Biochemist: The target is small ribosomal subunit protein bS6 from Bacillota: MKYEMLYLIDSSIAEDAREALIAKFEGLVASLGGKVLSTDKWGVKKLAYPIDYKSDAFYVLMTFEADGSSIKELDRVCGITDGVLRRMITKAN

The starting nanobody, numbered sequentially along its chain, is: QLQLVESGGGLVQAGGSMRLSCAASRNVLNLYMGWHRQAPGKQRELVAKILGWSAEYADSVKGRFTISRDNTKNTVYLQMNSLKVEDTAVYYCAAKRWSASNYYWGQGTQVTVSS

In silico complex, binder last:
Amino acid sequence: MKYEMLYLIDSSIAEDAREALIAKFEGLVASLGGKVLSTDKWGVKKLAYPIDYKSDAFYVLMTFEADGSSIKELDRVCGITDGVLRRMITKAN
Amino acid sequence: QLQLVESGGGLVQAGGSMRLSCAASRNVLNLYMGWHRQAPGKQRELVAKILGWSAEYADSVKGRFTISRDNTKNTVYLQMNSLKVEDTAVYYCAAKRWSASNYYWGQGTQVTVSS
Repeated sequence: MKYEMLYLIDSSIAEDAREALIAKFEGLVASLGGKVLSTDKWGVKKLAYPIDYKSDAFYVLMTFEADGSSIKELDRVCGITDGVLRRMITKAN
Repeated sequence: QLQLVESGGGLVQAGGSMRLSCAASRNVLNLYMGWHRQAPGKQRELVAKILGWSAEYADSVKGRFTISRDNTKNTVYLQMNSLKVEDTAVYYCAAKRWSASNYYWGQGTQVTVSS
């Protein structure tokens, strides 16, 4: 099944820390038996409302294949990861 | 495919308010959605768009217009306050999937602001 995860990284962290977060989630997909198809860094965008007192965030779109049973764990890990403000996983239909 | 239906347009006095709605035929969570407008003799221009947790506005409408969505109704709204005569146009809803290149367009709704 093909999925998309859109997630927000705190724009104030260093570029190498941001790249480590991106690599972490790509690795997590693989460890759950999935396959990353692409990762698109959309860059910093202003938020419609403050999130954790932040007015902007770095957007990343990861497109991947995974079993539906893996999505709950991916969402959980992303949700407890420092530097990740928000995430949303949807089917890519 | 995806169908978009605009509603809520009409005649309003300058300084007034109006809310436009755009109902989508399916879930809008993974869509770029936006409002464009076309005044007589002018090219269609972006007014507002919503993506994830972000919204962007044309400079001419910042502070006056607000885009929002209701995911339970698959609907995107444009709240227009402090309307000016120059806001008179046909307003179009537009959408595309995050990963797609194709835009879908509604048929438009007329907004007329009288002095």

Structural biologist: Every structure and effect on binding here comes from a prediction model, not from laboratory measurement.

Biochemist: Could Ser54→Ile, in CDR2, cost the binder some of its grip on the target?

Structural biologist: Yes, the predicted grip loosens sharply. Ser54 hydrogen-bonds to the target's Lys46 backbone and to Tyr59, and also rests against that tyrosine. With isoleucine, the binder cannot be placed reliably, perhaps because the hydroxyl that makes those side-chain bonds is gone.

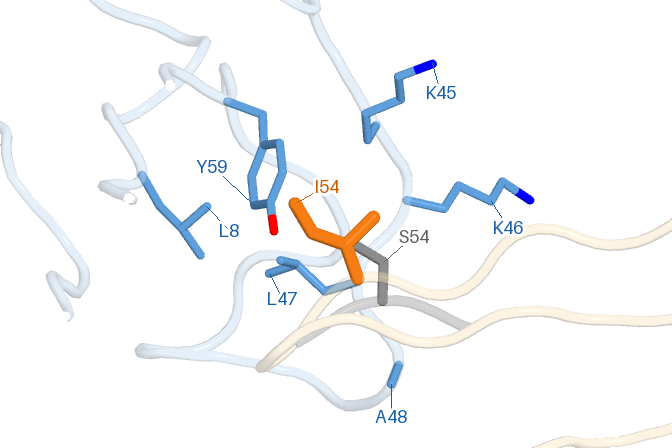
Ser54→Ile near target Lys46, Ala48 and Tyr59, with the old side chain gray, the new one orange and target residues blue. Only one of the repeated predictions is pictured each time, with dashes for its possible hydrogen bonds; only those that persist from model to model count as bonds in the text.

Biochemist: Should Trp98→Tyr, in CDR3, go into the affinity-maturation round?

Structural biologist: Yes, it is predicted to boost binding, and it is carried forward. Tryptophan lies against the target's Leu6, Trp42, Leu61 and Met88. Tyrosine instead sits against Trp42 and Lys45 and hydrogen-bonds to the Trp42 backbone, so a ring with a polar tip seems to suit this spot. Elsewhere, binder Leu29 now meets target Thr90, and binder Asn30 replaces Ser99 in hydrogen-bonding to target Glu4.

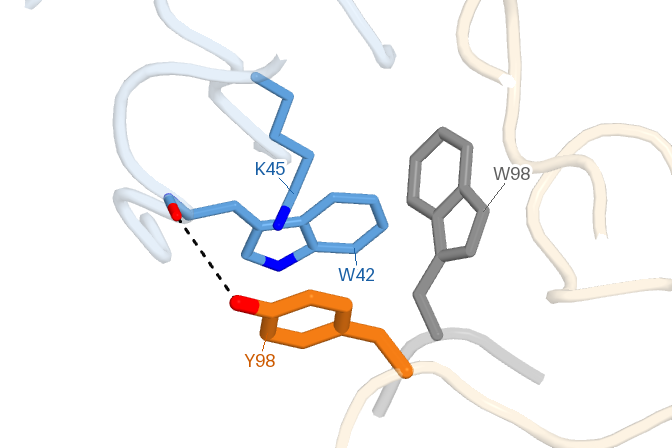
Trp98→Tyr beside target Trp42 and Lys45, with the old binder laid onto the new pose.

Biochemist: Does the Ser54→Ala variant bind more tightly than the best design so far?

Structural biologist: No, far less tightly in the prediction. Alanine cannot make serine's side-chain hydrogen bonds to the target's Lys46 backbone and Tyr59, and no dependable binding arrangement emerges. Since alanine is small, crowding is an unlikely cause.

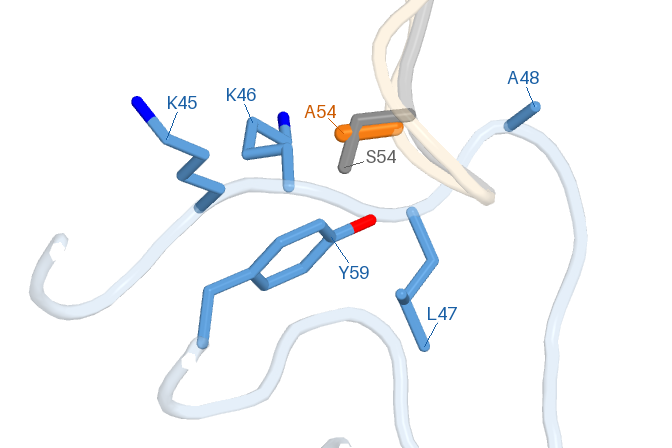
Ser54→Ala with target Lys45, Lys46, Leu47, Ala48 and Tyr59.

Biochemist: Does Leu29→Phe, in CDR1, reduce the binder's affinity?

Structural biologist: No, it raises the predicted affinity greatly, and it is kept alongside Tyr98. Leucine touches the target's Met88 and Thr90, whereas phenylalanine lies on Leu6 and Met88. The broad, nonpolar ring probably covers this hydrophobic patch on the target's strands better.

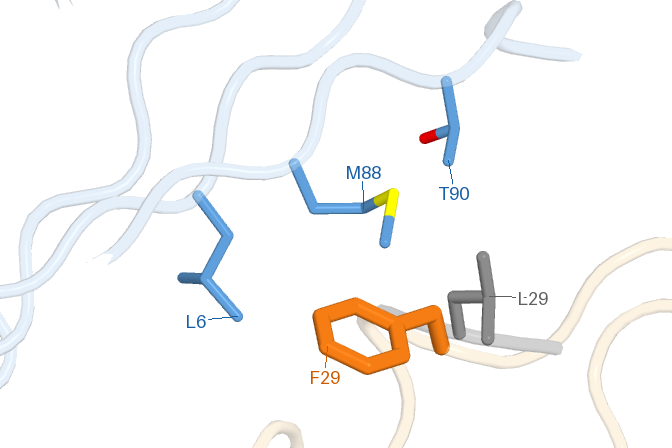
Leu29→Phe with target Leu6, Met88 and Thr90.

Biochemist: Could Ser54→Gly cost the binder some grip?

Structural biologist: Yes, the modelled grip is much looser. Glycine keeps the backbone hydrogen bond to target Tyr59, but the side-chain bonds to Tyr59 and the Lys46 backbone vanish. A new contact between binder Asn30 and target Leu61 does not compensate. Again, the missing hydroxyl looks responsible.

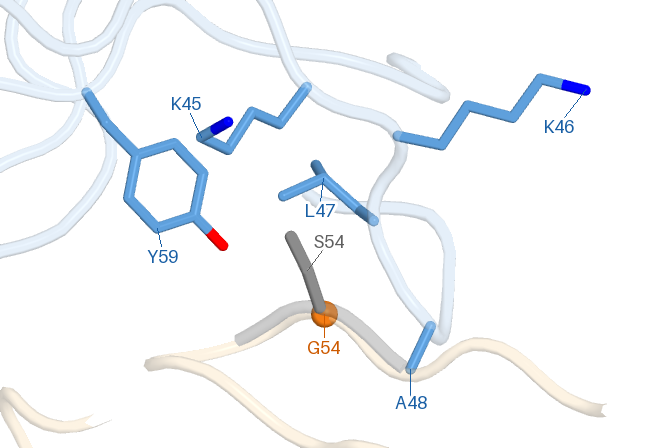
Ser54→Gly beside target Lys46, Leu47 and Tyr59.

Biochemist: Should Asn102→Glu, in CDR3, go into the maturation round?

Structural biologist: It is optional, as predicted binding seems unaffected. Neither residue makes a lasting contact with the target, so the added negative charge has no evident partner. The best design so far keeps Asn102.

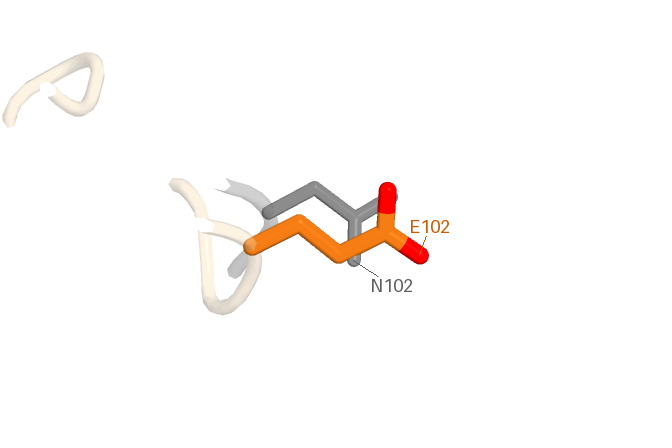
Asn102→Glu, with no target residue close enough to be drawn.

Biochemist: Does the Trp53→Tyr variant, changed in CDR2, bind more tightly than the best design so far?

Structural biologist: No, it is expected to bind far less tightly. Tryptophan spreads across the target's Leu6, Leu8, Ile51, Tyr59, Arg86, Arg87 and Met88, while its backbone hydrogen-bonds to Tyr59 and the Ala48 backbone. Tyrosine preserves those bonds, but its packing shrinks to Leu8, Ile51 and Arg86. The smaller ring apparently cannot span the same surface.

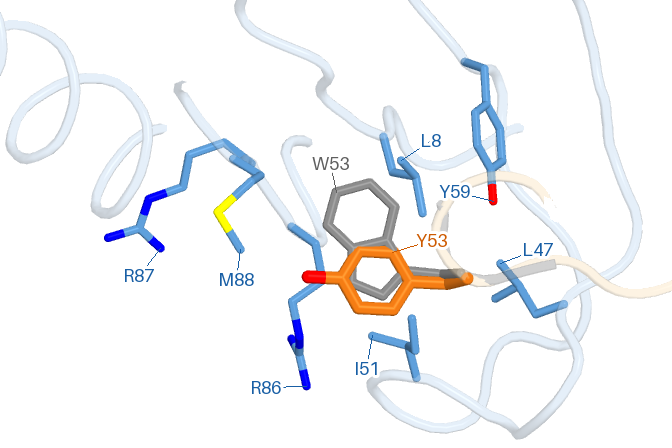
Trp53→Tyr among target Leu8, Ile51, Tyr59, Arg86, Arg87 and Met88.

Biochemist: Does Trp53→Thr reduce affinity?

Structural biologist: Yes, computed affinity falls steeply. Tryptophan bridges the target's strands and the loop bearing Ile51, whereas the threonine variant has no trustworthy docked position. A short, branched side chain presumably leaves most of that surface uncovered and offers little in return.

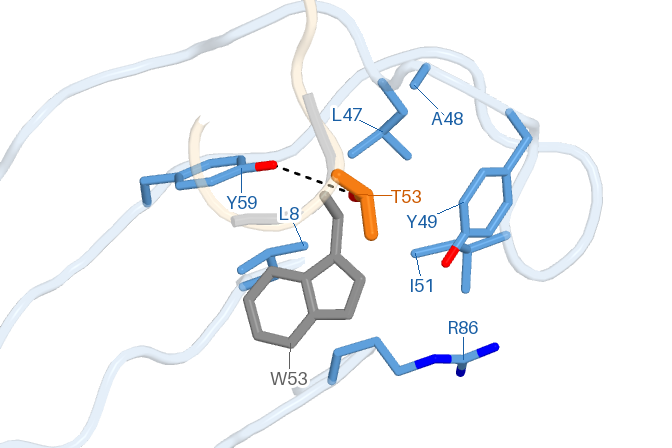
Trp53→Thr with target Leu8, Tyr49, Ile51, Tyr59 and Arg86.

Biochemist: Could Tyr98→Phe loosen the binder's hold?

Structural biologist: Yes, the predicted hold loosens. Phenylalanine still lies against the target's Trp42 and Lys45, but it lacks the hydrogen bonds that tyrosine makes to the Trp42 backbone and, in the best design so far, to Lys45. The residues differ only by a hydroxyl, which suggests that these bonds add something beyond ring packing.

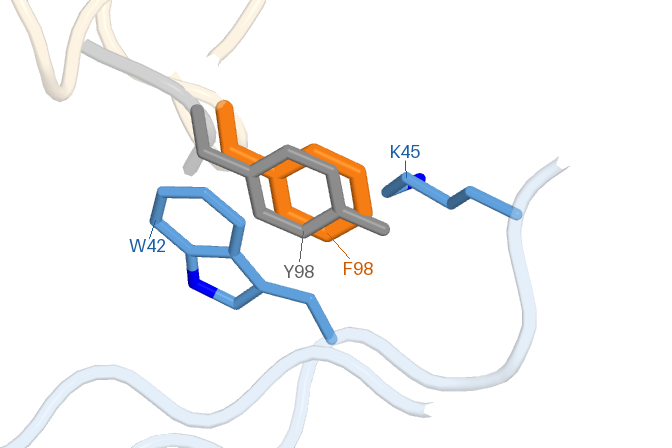
Tyr98→Phe next to target Trp42 and Lys45.

Biochemist: Does Ser54→Trp belong in the maturation round?

Structural biologist: No, it is predicted to undermine binding severely. Serine is hydrogen-bonded to the target's Lys46 backbone and Tyr59, but with tryptophan no convincing complex forms. The indole probably cannot reproduce the hydroxyl's bonds, and its bulk may be a further problem.

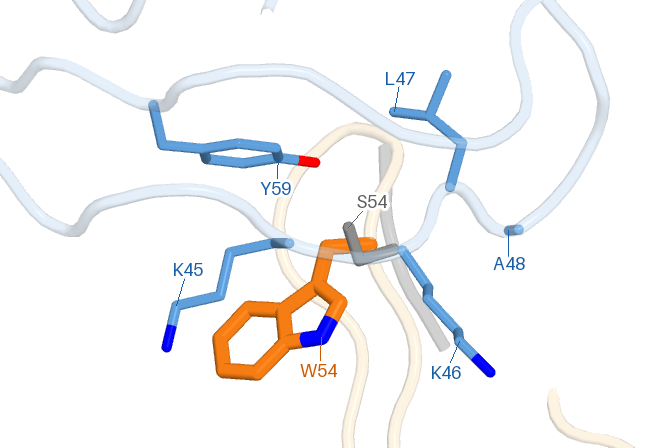
Ser54→Trp near target Lys45, Lys46, Ala48 and Tyr59.

Biochemist: Does the Phe29→Tyr variant bind more tightly than the best design so far?

Structural biologist: No, much less tightly, as modelled. Phenylalanine rests on the target's Leu6 and Met88, while tyrosine only grazes Met88. Binder Arg97 also loses its salt bridge to target Glu4, and binder Tyr98 its hydrogen bond to target Lys45, though binder Ser54 gains packing against target Tyr59. A hydroxyl may be hard to accommodate on this nonpolar patch, shifting the whole binder.

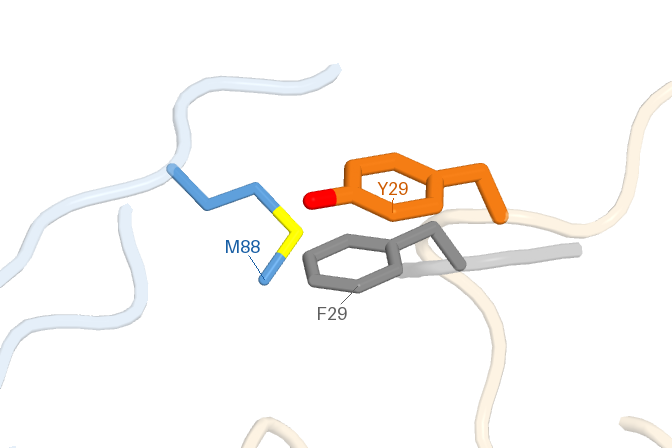
Phe29→Tyr near target Met88, with the old binder laid onto the new pose.

Biochemist: Does Met33→Val, in CDR1, reduce affinity?

Structural biologist: No, it raises the predicted affinity, and it joins Phe29 and Tyr98 in the best design so far. Neither methionine nor valine touches the target consistently, so the contacts do not explain the gain. An indirect effect on the loop's shape is possible.

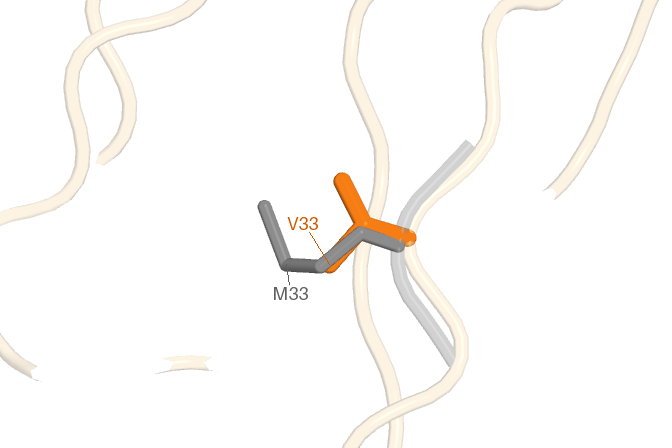
Met33→Val, with no target residue near enough to be shown.

Biochemist: Could Leu51→Pro, in CDR2, cost the binder some grip?

Structural biologist: Yes, a great deal of it in the prediction. Leucine nestles against the target's Trp42 and Lys45, and its backbone hydrogen-bonds to Tyr59. Proline retains only the backbone bond. Binder Tyr98 also loses its hydrogen bonds to target Trp42 and Lys45 and its packing against that lysine, so leucine may help seat Tyr98 on their shared patch.

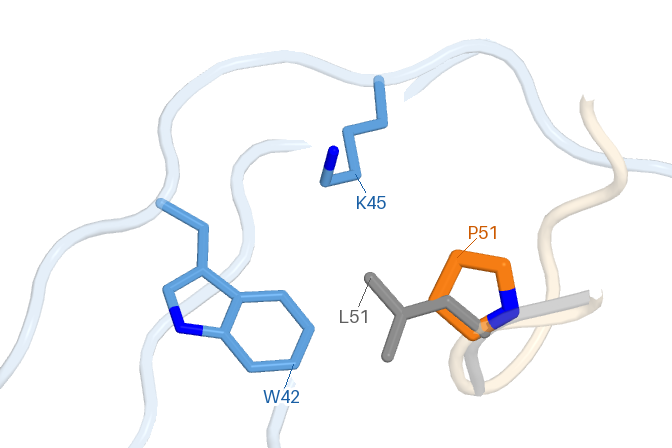
Leu51→Pro beside target Trp42 and Lys45.

Biochemist: Should Trp53→Asp go into the maturation round?

Structural biologist: No, it is expected to undermine binding. Aspartate keeps the backbone hydrogen bonds and the contacts with target Leu8 and Ile51. It adds a salt bridge to target Arg86, plus packing and a hydrogen bond with Tyr49, but gives up tryptophan's other packing. Binder Asn27 and Asn71 now reach target Thr90 and Met88, respectively, while binder Asn30 loses its bond to Thr90. The new polar contacts may soften the loss without replacing the large ring.

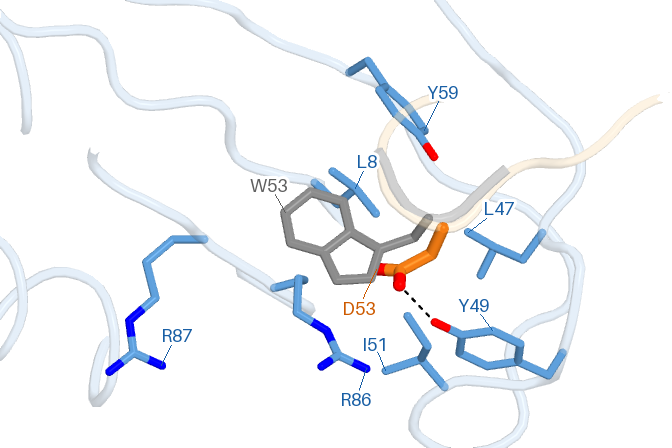
Trp53→Asp among target Leu8, Tyr49, Ile51, Tyr59 and Arg86.

Biochemist: Does the Leu51→Ala variant bind more tightly than the best design so far?

Structural biologist: No, less tightly in the model. Alanine still touches target Trp42, but loses leucine's contact with Lys45 and the backbone bond to Tyr59. Binder Tyr98 lets go of target Lys45 too. Binder Asn30 and Tyr32 gain contacts with target Leu61 and Trp42, respectively, yet a methyl group seems too short to do leucine's job.

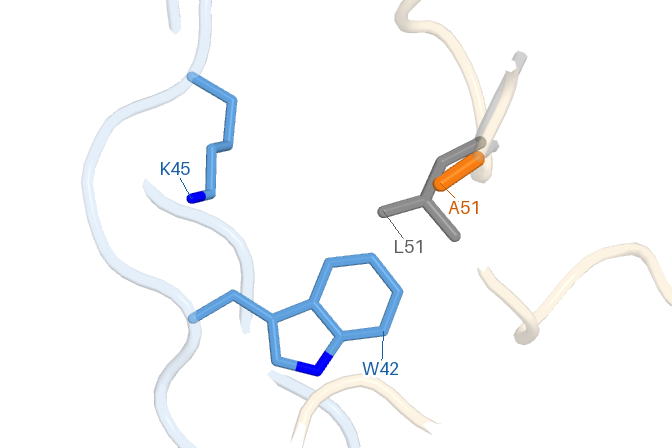
Leu51→Ala with target Trp42 and Lys45.

Biochemist: Does Leu51→Asn reduce affinity?

Structural biologist: Yes, predicted affinity drops sharply. Asparagine keeps the contact with target Trp42 and the backbone bond to Tyr59, but no longer lies against Lys45. Binder Tyr98 loses its hold on that lysine and its hydrogen bond to the Trp42 backbone. Asparagine is close to leucine in size, so nonpolar character probably matters as well as reach.

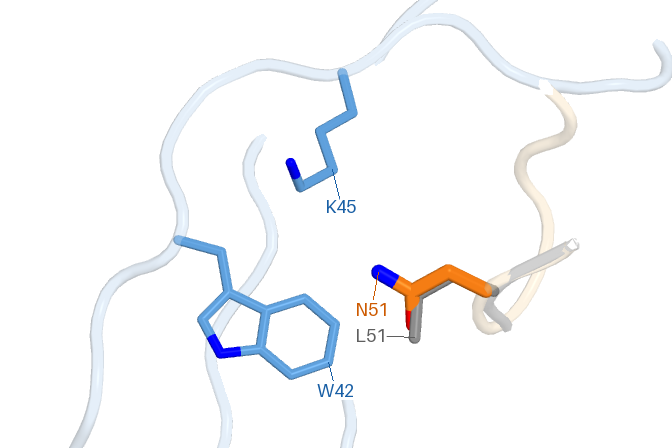
Leu51→Asn next to target Trp42 and Lys45.

Biochemist: Which design ranks best overall?

Structural biologist: The one carrying Leu29→Phe + Met33→Val + Trp98→Tyr. It is predicted to bind far better than the starting nanobody, and its interface is modelled with confidence. Its sequence is: QLQLVESGGGLVQAGGSMRLSCAASRNVFNLYVGWHRQAPGKQRELVAKILGWSAEYADSVKGRFTISRDNTKNTVYLQMNSLKVEDTAVYYCAAKRYSASNYYWGQGTQVTVSS

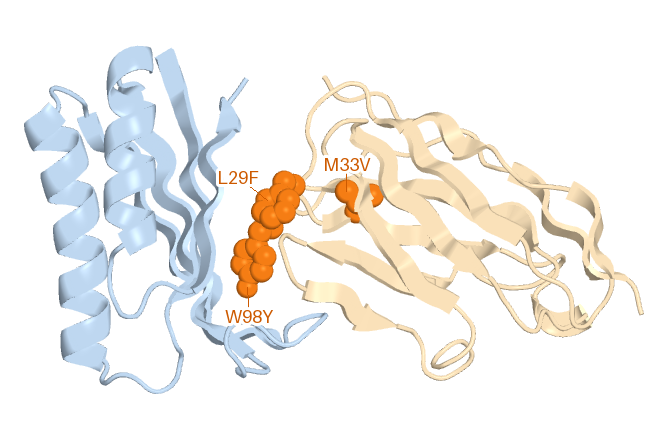
The whole final complex, with the target pale blue, the binder pale orange and the side chains that differ from the start as orange spheres.

Biochemist: What does this target want from a binder?

Structural biologist: The predictions favor aromatic and hydrophobic side chains across its strands, secured by well-placed hydroxyls. In the binder's CDR2, that means Trp53 for broad coverage, Ser54 for hydrogen bonds to the target's Lys46 backbone and Tyr59, and a nonpolar Leu51 against target Trp42 and Lys45. Binder Tyr98 shares that last patch, using both its ring and its hydroxyl, while binder Phe29 offers a plain ring to target Leu6 and Met88.

Around these, binder Arg97 forms a salt bridge with target Glu4, binder Asn30 hydrogen-bonds to target Glu4 and Thr90, and binder Tyr32 to target Lys45, though no variant tests them directly. Valine is favored at binder position 33 without any steady contact, and position 102 accepts asparagine or glutamate.

The predictions argue against shrinking the binder's Trp53, trading Ser54 for a residue without its hydroxyl, or putting proline, a short side chain or a polar one at position 51. They also show how much a hydroxyl depends on its surroundings: adding one to Phe29 and removing one from Tyr98 both weaken modelled binding.